Mutations in a minibinder against a pilin assembly protein

The target was a pilin assembly protein from Gammaproteobacteria.

Target sequence: MKASELLRHWEKEFGEPLSATHYELPLNVKDAARLEALAEMFPGSSKERILRDLVSAALSDLTSGFPYVAGDKVVAQDEEGYPVFEDIGPTPQFLQLTRKHLNSLQKGKH

Starting binder, the first reference: GVEELLKWMESVLKKVGSVLPSNVESDLRAALAGDDAALNEFARQFSKQVYDAMKGHSEMQKMEAQAEVRTELMRRLERLHKELSQ

Backbone model:
Amino acid sequence: MKASELLRHWEKEFGEPLSATHYELPLNVKDAARLEALAEMFPGSSKERILRDLVSAALSDLTSGFPYVAGDKVVAQDEEGYPVFEDIGPTPQFLQLTRKHLNSLQKGKH
Amino acid sequence: GVEELLKWMESVLKKVGSVLPSNVESDLRAALAGDDAALNEFARQFSKQVYDAMKGHSEMQKMEAQAEVRTELMRRLERLHKELSQ
């Protein structure tokens, strides 16, 4: 393995900080069985890693699918001169709340 | 048209050091021939590529760029889809 490949691996492993908050939740029998099966199919990983990756993917998929909803207010023009309308869908509020909680989680360790 | 949209998409990816997927034109034409769900899925996949390509950026920067790209792509897709239905 070349050093550049190892560096890329470490960046992936250490790229995003974990929250100090831990969550405990029971899984229904169906989901628990599927998680155990995946852990056996991919023994180089772990149930925790599999769950963490699945939650991250699910949150990304859910929040990237929020619709753009054009309001009445023009906020810009594009390069062809067409109006760009304010997004009155869920995306702006989601980003605002995400920024708020990121700031809180980084400061609220006290 | 389709060519102008592909040029815009290419310019977006260039800013983040990425390139158009080899099948992007055929995928775009398939989405334009489909319904709103097909348009939304195409835009979602492209904006995710932008997010994934933004190495070294903060999480908020990546999420904001992803949302902006998705919005701009959907607006262009809907306009072109309407034009093709006339």

All structures and outcomes were computed rather than measured, with each effect drawn from a comparison of predicted interfaces.

1. The T71Y and R75W mutant came out behind the reference in the prediction. On binder helix 4, T71 had rested against target Y68, and R75 had formed a salt bridge with target D78. Two bulky aromatics may have crowded this surface, but the mutant could not be placed reliably.

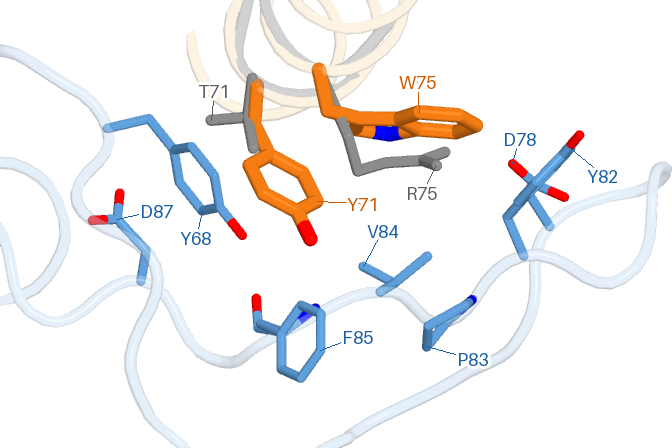
T71Y and R75W overlaid on the reference pose near target Y68 and D78, with old side chains gray, new ones orange and target residues blue. These views use one predicted model apiece and draw its polar contacts as dashes; the discussion ignores those that don't recur across predictions.

2. M60I with R70Q also fell behind. On helix 4, binder M60 had lain against target L95, T98, R99 and L102, while binder R70 had hydrogen-bonded to the backbone of target S64 and F66. The shorter replacements may have lacked the reach, although their positions were uncertain.

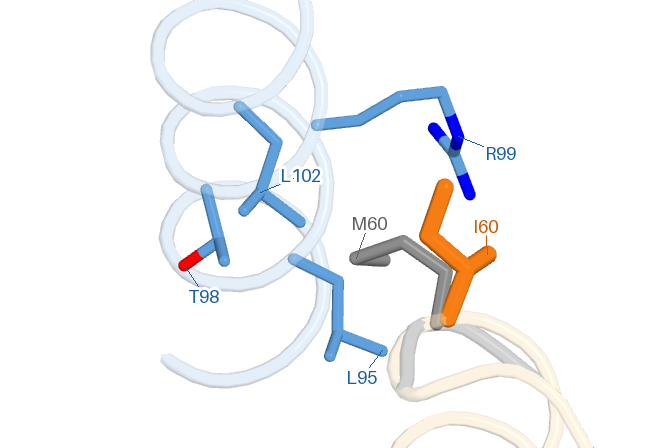
M60I overlaid on the reference pose beside target L95, T98, R99 and L102.

3. Combining M63S and R79F put the design far behind. Binder M63 had packed against target F94, L95 and T98. Further along helix 4, R79 had paired with target D78 and E80 and leaned on Y82. No dependable pose emerged, but serine offers little nonpolar surface and phenylalanine no charge, so either mutation could have contributed.

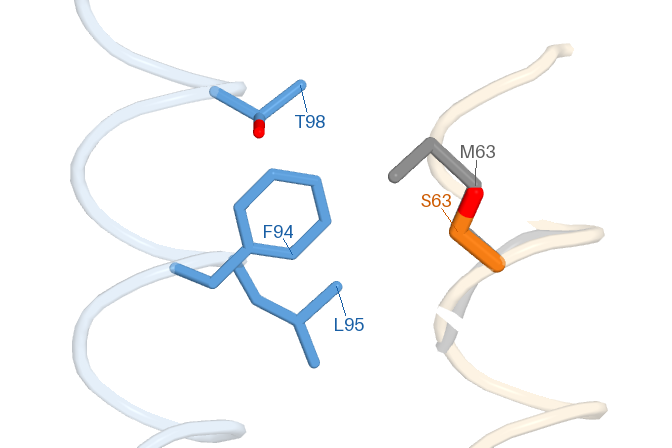
M63S overlaid on the reference pose beside target F94, L95 and T98.

4. The prediction placed R70S with R79V far behind. Serine was probably too short for binder R70's hydrogen bonds to the target backbone, and valine could not replace binder R79's salt bridges. The complex was too uncertain to confirm either explanation.

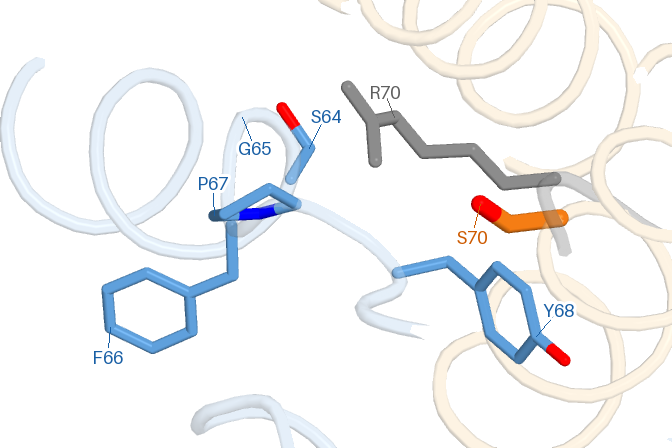
R70S near target S64, G65 and F66.

5. M60W and M63V together came out behind. Both binder methionines had fitted against the target helix running through F94 to L102. A rigid indole and a short, branched valine may have followed that surface less well than flexible chains, though the mutant's arrangement remained unresolved.

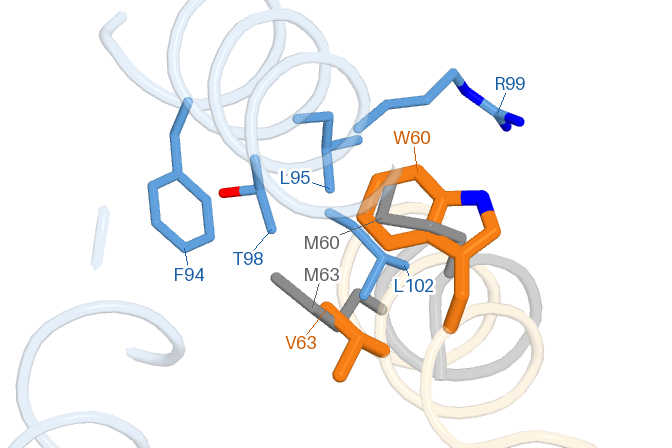
M60W and M63V beside target F94, L95, T98, R99 and L102.

6. M60E alone left the mutant far behind. It put a charge where the binder's methionine had met target L95 and L102, and no convincing pose resulted. The likely cost was a carboxylate against nonpolar surface, which nearby target R99 apparently did not offset.

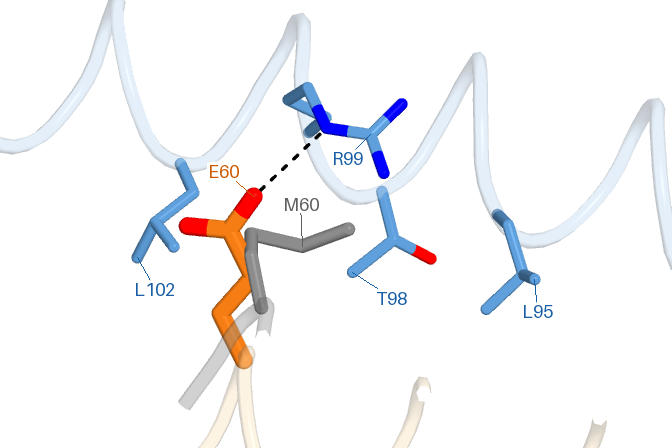
M60E with target L95, T98, R99 and L102.

7. With Q66T and R70Q, the design trailed the reference. Binder Q66, on helix 4, had only grazed target S64, so the backbone hydrogen bonds of binder R70 seemed the more probable loss. However, the mutations were not separated, and the mutant's placement was doubtful.

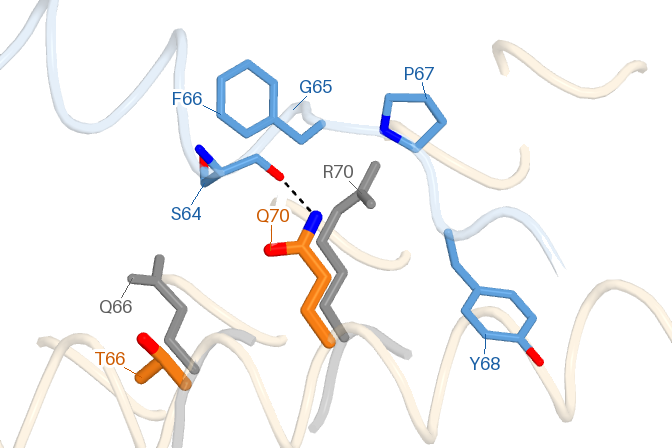
Q66T and R70Q near target S64, G65 and F66.

8. R44N paired with Q66T finished behind. From helix 3, binder R44 had made a salt bridge with target D61 and a hydrogen bond to target S64. Short, neutral asparagine could not supply that bridge. Lacking a reliable pose, the prediction left open whether Q66T also contributed.

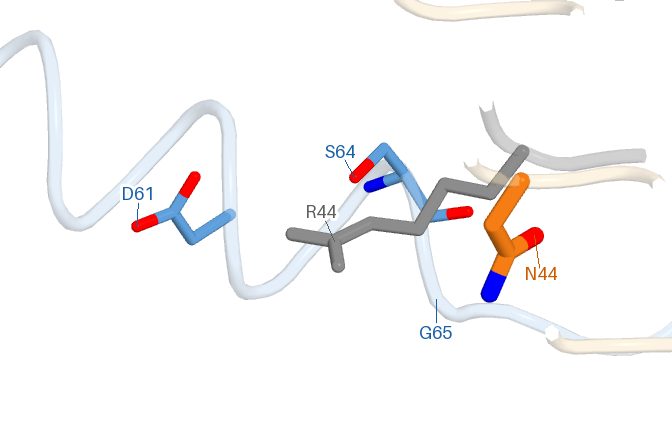
R44N beside target D61, S64 and G65.

9. R70K with R76K came out ahead, and this mutant became the reference. Binder K70 kept the hydrogen bonds to the backbone of target S64 and F66, packing against S64 instead of G65. On the same binder helix, K76 paired with both target D78 and E79, where arginine had reached only E79. Binder N40 also gained a hydrogen bond to the backbone of target G65. Lysine appeared to preserve the useful charge while allowing a different fit, but neither mutation could be credited alone.

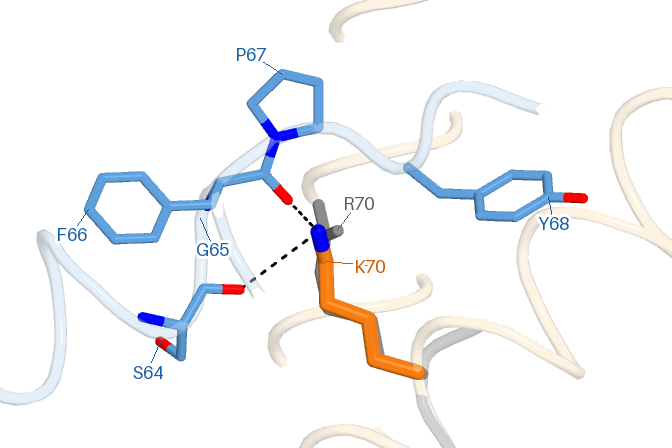
R70K beside target S64, G65 and F66.

10. The S58D and Q66H mutant landed behind the new reference. Binder S58, in a loop, had made no consistent contact with the target, and position 66 had been marginal in the starting interface. The contacts did not explain the loss, and the mutant's pose was uncertain.

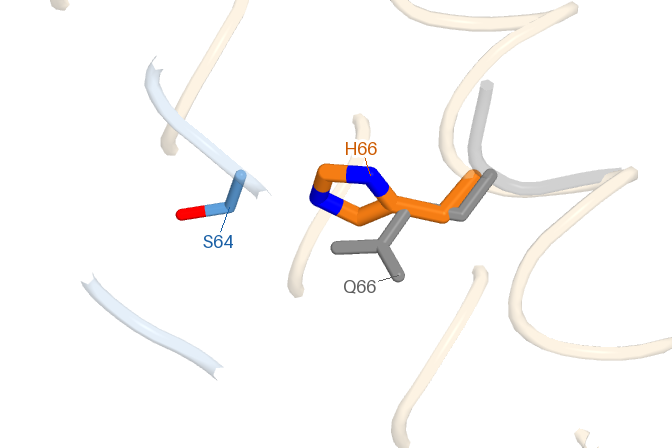
Q66H near target S64.

11. E72I with R79W came out about level and was not carried forward. On binder helix 4, isoleucine removed a negative charge near target E79 and just brushed target V84. Tryptophan gave up binder R79's salt bridge to target E80 and its packing against Y82. Relief of repulsion may have balanced those losses, or both positions may have mattered little here.

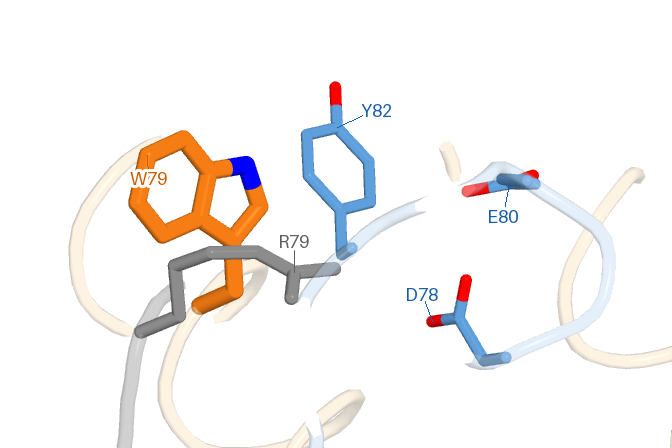
R79W near target D78, E80 and Y82.

12. M63F and R79Y sent the design far behind. Binder M63 had sat against target F94 and T98, and binder R79 against target E80 and Y82. Since the previous mutant had tolerated an aromatic at 79, a poorly fitting ring at 63 was the likelier cause, although no trustworthy pose was available to show it.

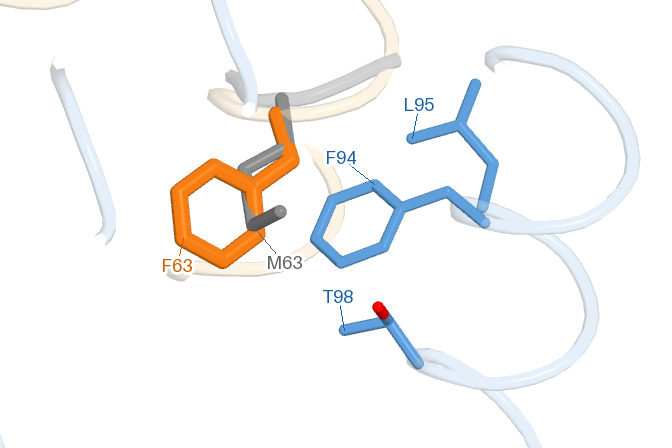
M63F beside target F94, L95 and T98.

13. On its own, N40Q came out behind. This binder residue on helix 3 exchanged a hydrogen bond to the backbone of target G65 for packing against target P67, and binder K70 stopped packing against target S64. The extra methylene apparently carried the amide away from its partner in this setting.

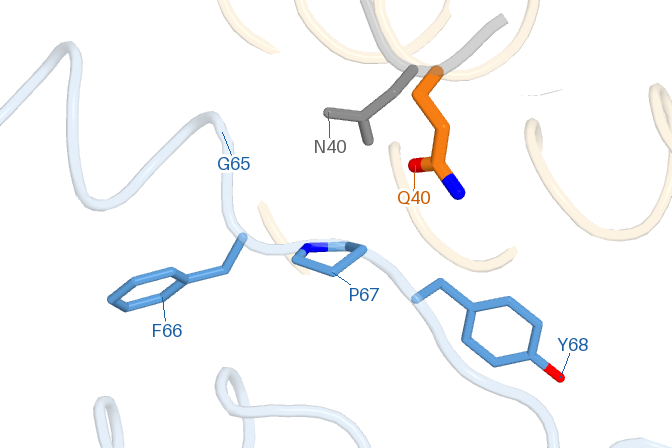
N40Q near target G65, F66, P67 and Y68.

14. R75N moved far ahead in the prediction and was kept in the reference. The binder's arginine had formed a salt bridge with target D78. Asparagine instead hydrogen-bonded to target Y68 and the backbone of target F85, while retaining contact with V84. A short amide, able both to donate and to accept hydrogen bonds, seemed to suit this target strand much better than a long cation.

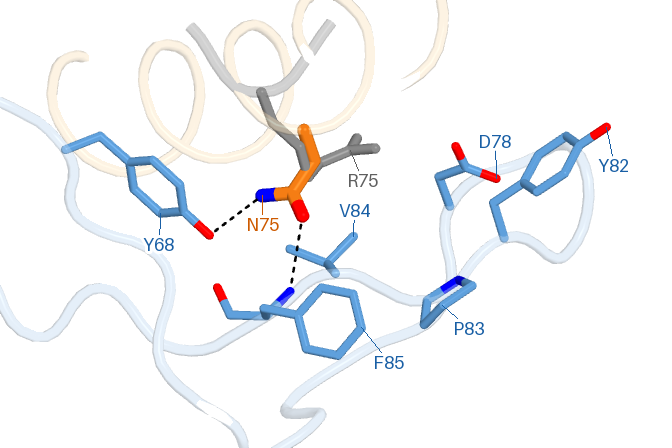
R75N among target Y68, D78, V84 and F85.

15. N40Q with E78Y came out ahead, and both mutations entered the reference. By then, binder N40 already touched target P67 and hydrogen-bonded to the backbone of target Y68. Glutamine kept both contacts and added packing against Y68. On helix 4, binder Y78 also settled against that tyrosine, which glutamate had scarcely reached. Because N40Q had lost ground earlier, either its changed surroundings now suited it or E78Y outweighed its cost.

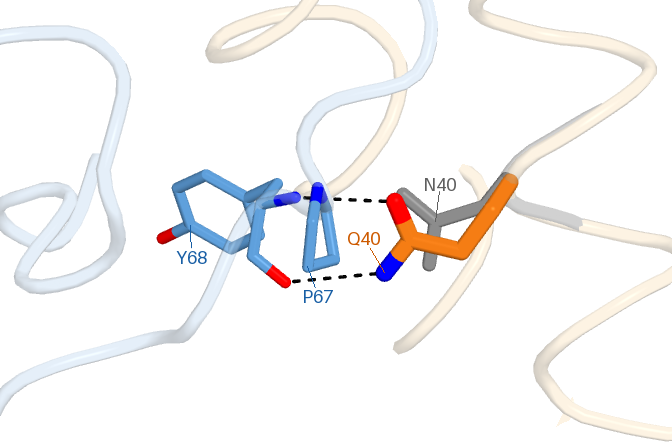
N40Q beside target P67 and Y68.

16. The prediction put G56H with M74W behind. In a binder loop, histidine found no lasting partner where glycine had skimmed target E13. On helix 4, tryptophan lay against target Y68 as methionine had. Despite some new contacts elsewhere, binder N75 lost its hold on target V84 and the F85 backbone, and binder W8 left target E79. The larger ring may have displaced neighbouring interactions.

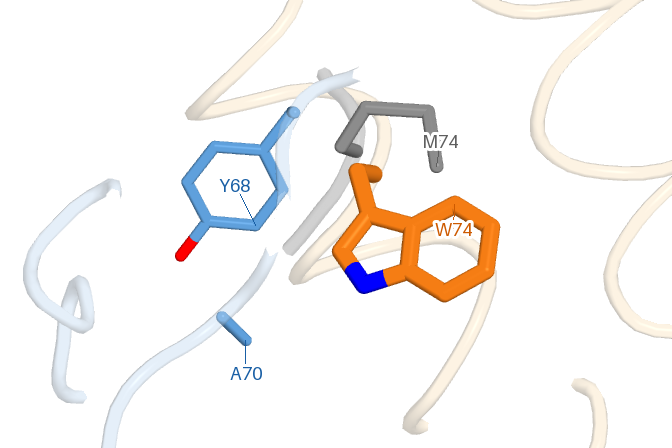
M74W beside target Y68 and A70.

17. K76R combined with R79G dropped behind. Binder R76 merely packed against target D78, where lysine had formed salt bridges with D78 and E79. Glycine lost all of binder R79's contacts with target D78, E80 and Y82. Giving up both sets of salt bridges to this acidic patch plausibly accounted for the decline.

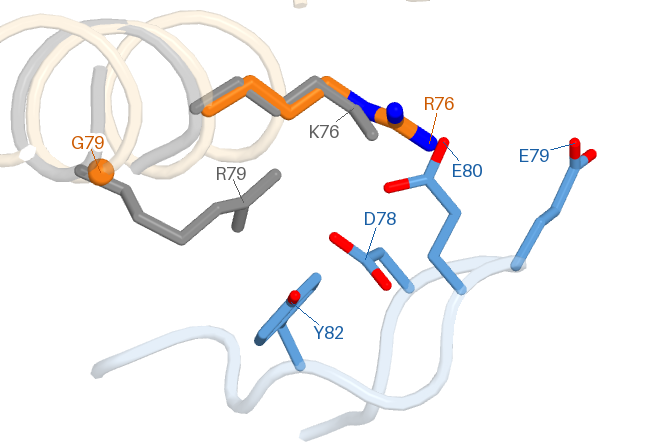
K76R and R79G near target D78, E79, E80 and Y82.

18. K55I with E64Q finished roughly even, leaving the reference unchanged. Binder loop position 55 had no stable target contact with either side chain. On helix 4, Q64 only grazed target L95 and R99, where glutamate had formed a salt bridge with R99, suggesting that this bridge contributed little.

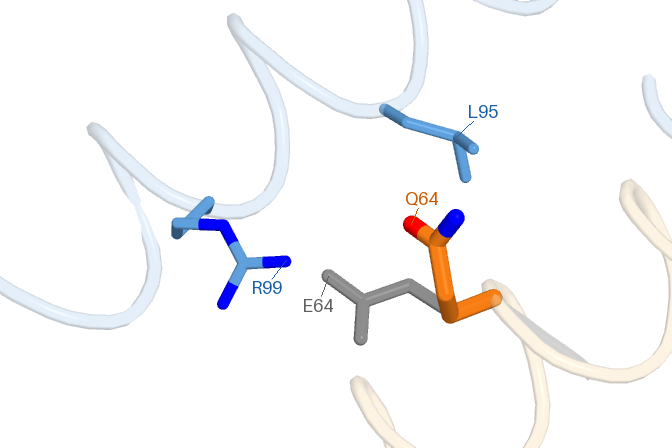
E64Q near target L95 and R99.

The best design was mutant 15, which carried N40Q, R70K, R75N, R76K and E78Y. It came out far ahead of the start, with a confidently predicted interface.

Final sequence: GVEELLKWMESVLKKVGSVLPSNVESDLRAALAGDDAALQEFARQFSKQVYDAMKGHSEMQKMEAQAEVKTELMNKLYRLHKELSQ

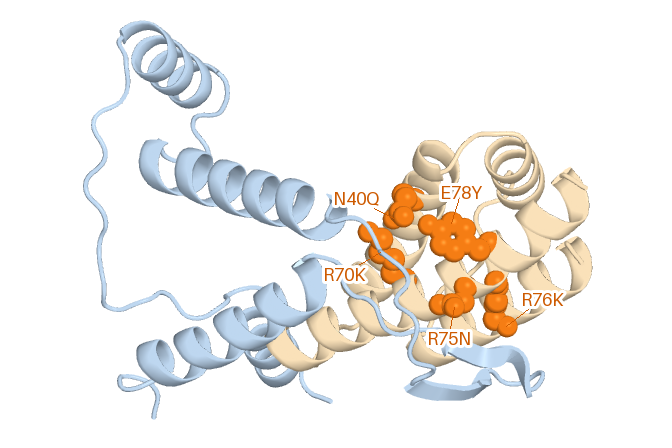
The final complex, with the target pale blue, the binder pale orange and side chains that differ from the start as orange spheres.

The predictions favored an interface carried mainly by binder helix 4. Against the target helix bearing F94, L95, T98 and L102, they preferred flexible, nonpolar methionines at binder positions 60 and 63. At the backbone of target S64 and F66, they preferred a long, cationic hydrogen-bond donor at binder position 70. The clearest single gain came from the short amide of binder N75, which linked target Y68 to the F85 backbone. Binder Q40, T71, M74 and Y78 packed around that same tyrosine, although Q40 came out ahead only in combination. Binder K76 and R79 complemented the target's acidic D78 to E80 stretch, with R79 replaceable in one pairing, and binder R44 added packing against target S64 and G65.

The predictions disfavored replacing either methionine at 60 or 63, with a large loss for an acid at 60. Although tested only in paired mutations, shorter neutral residues at binder positions 44 or 70, large aromatics at 71, 74 or 75, and the joint loss of salt bridges from 76 and 79 also fared worse.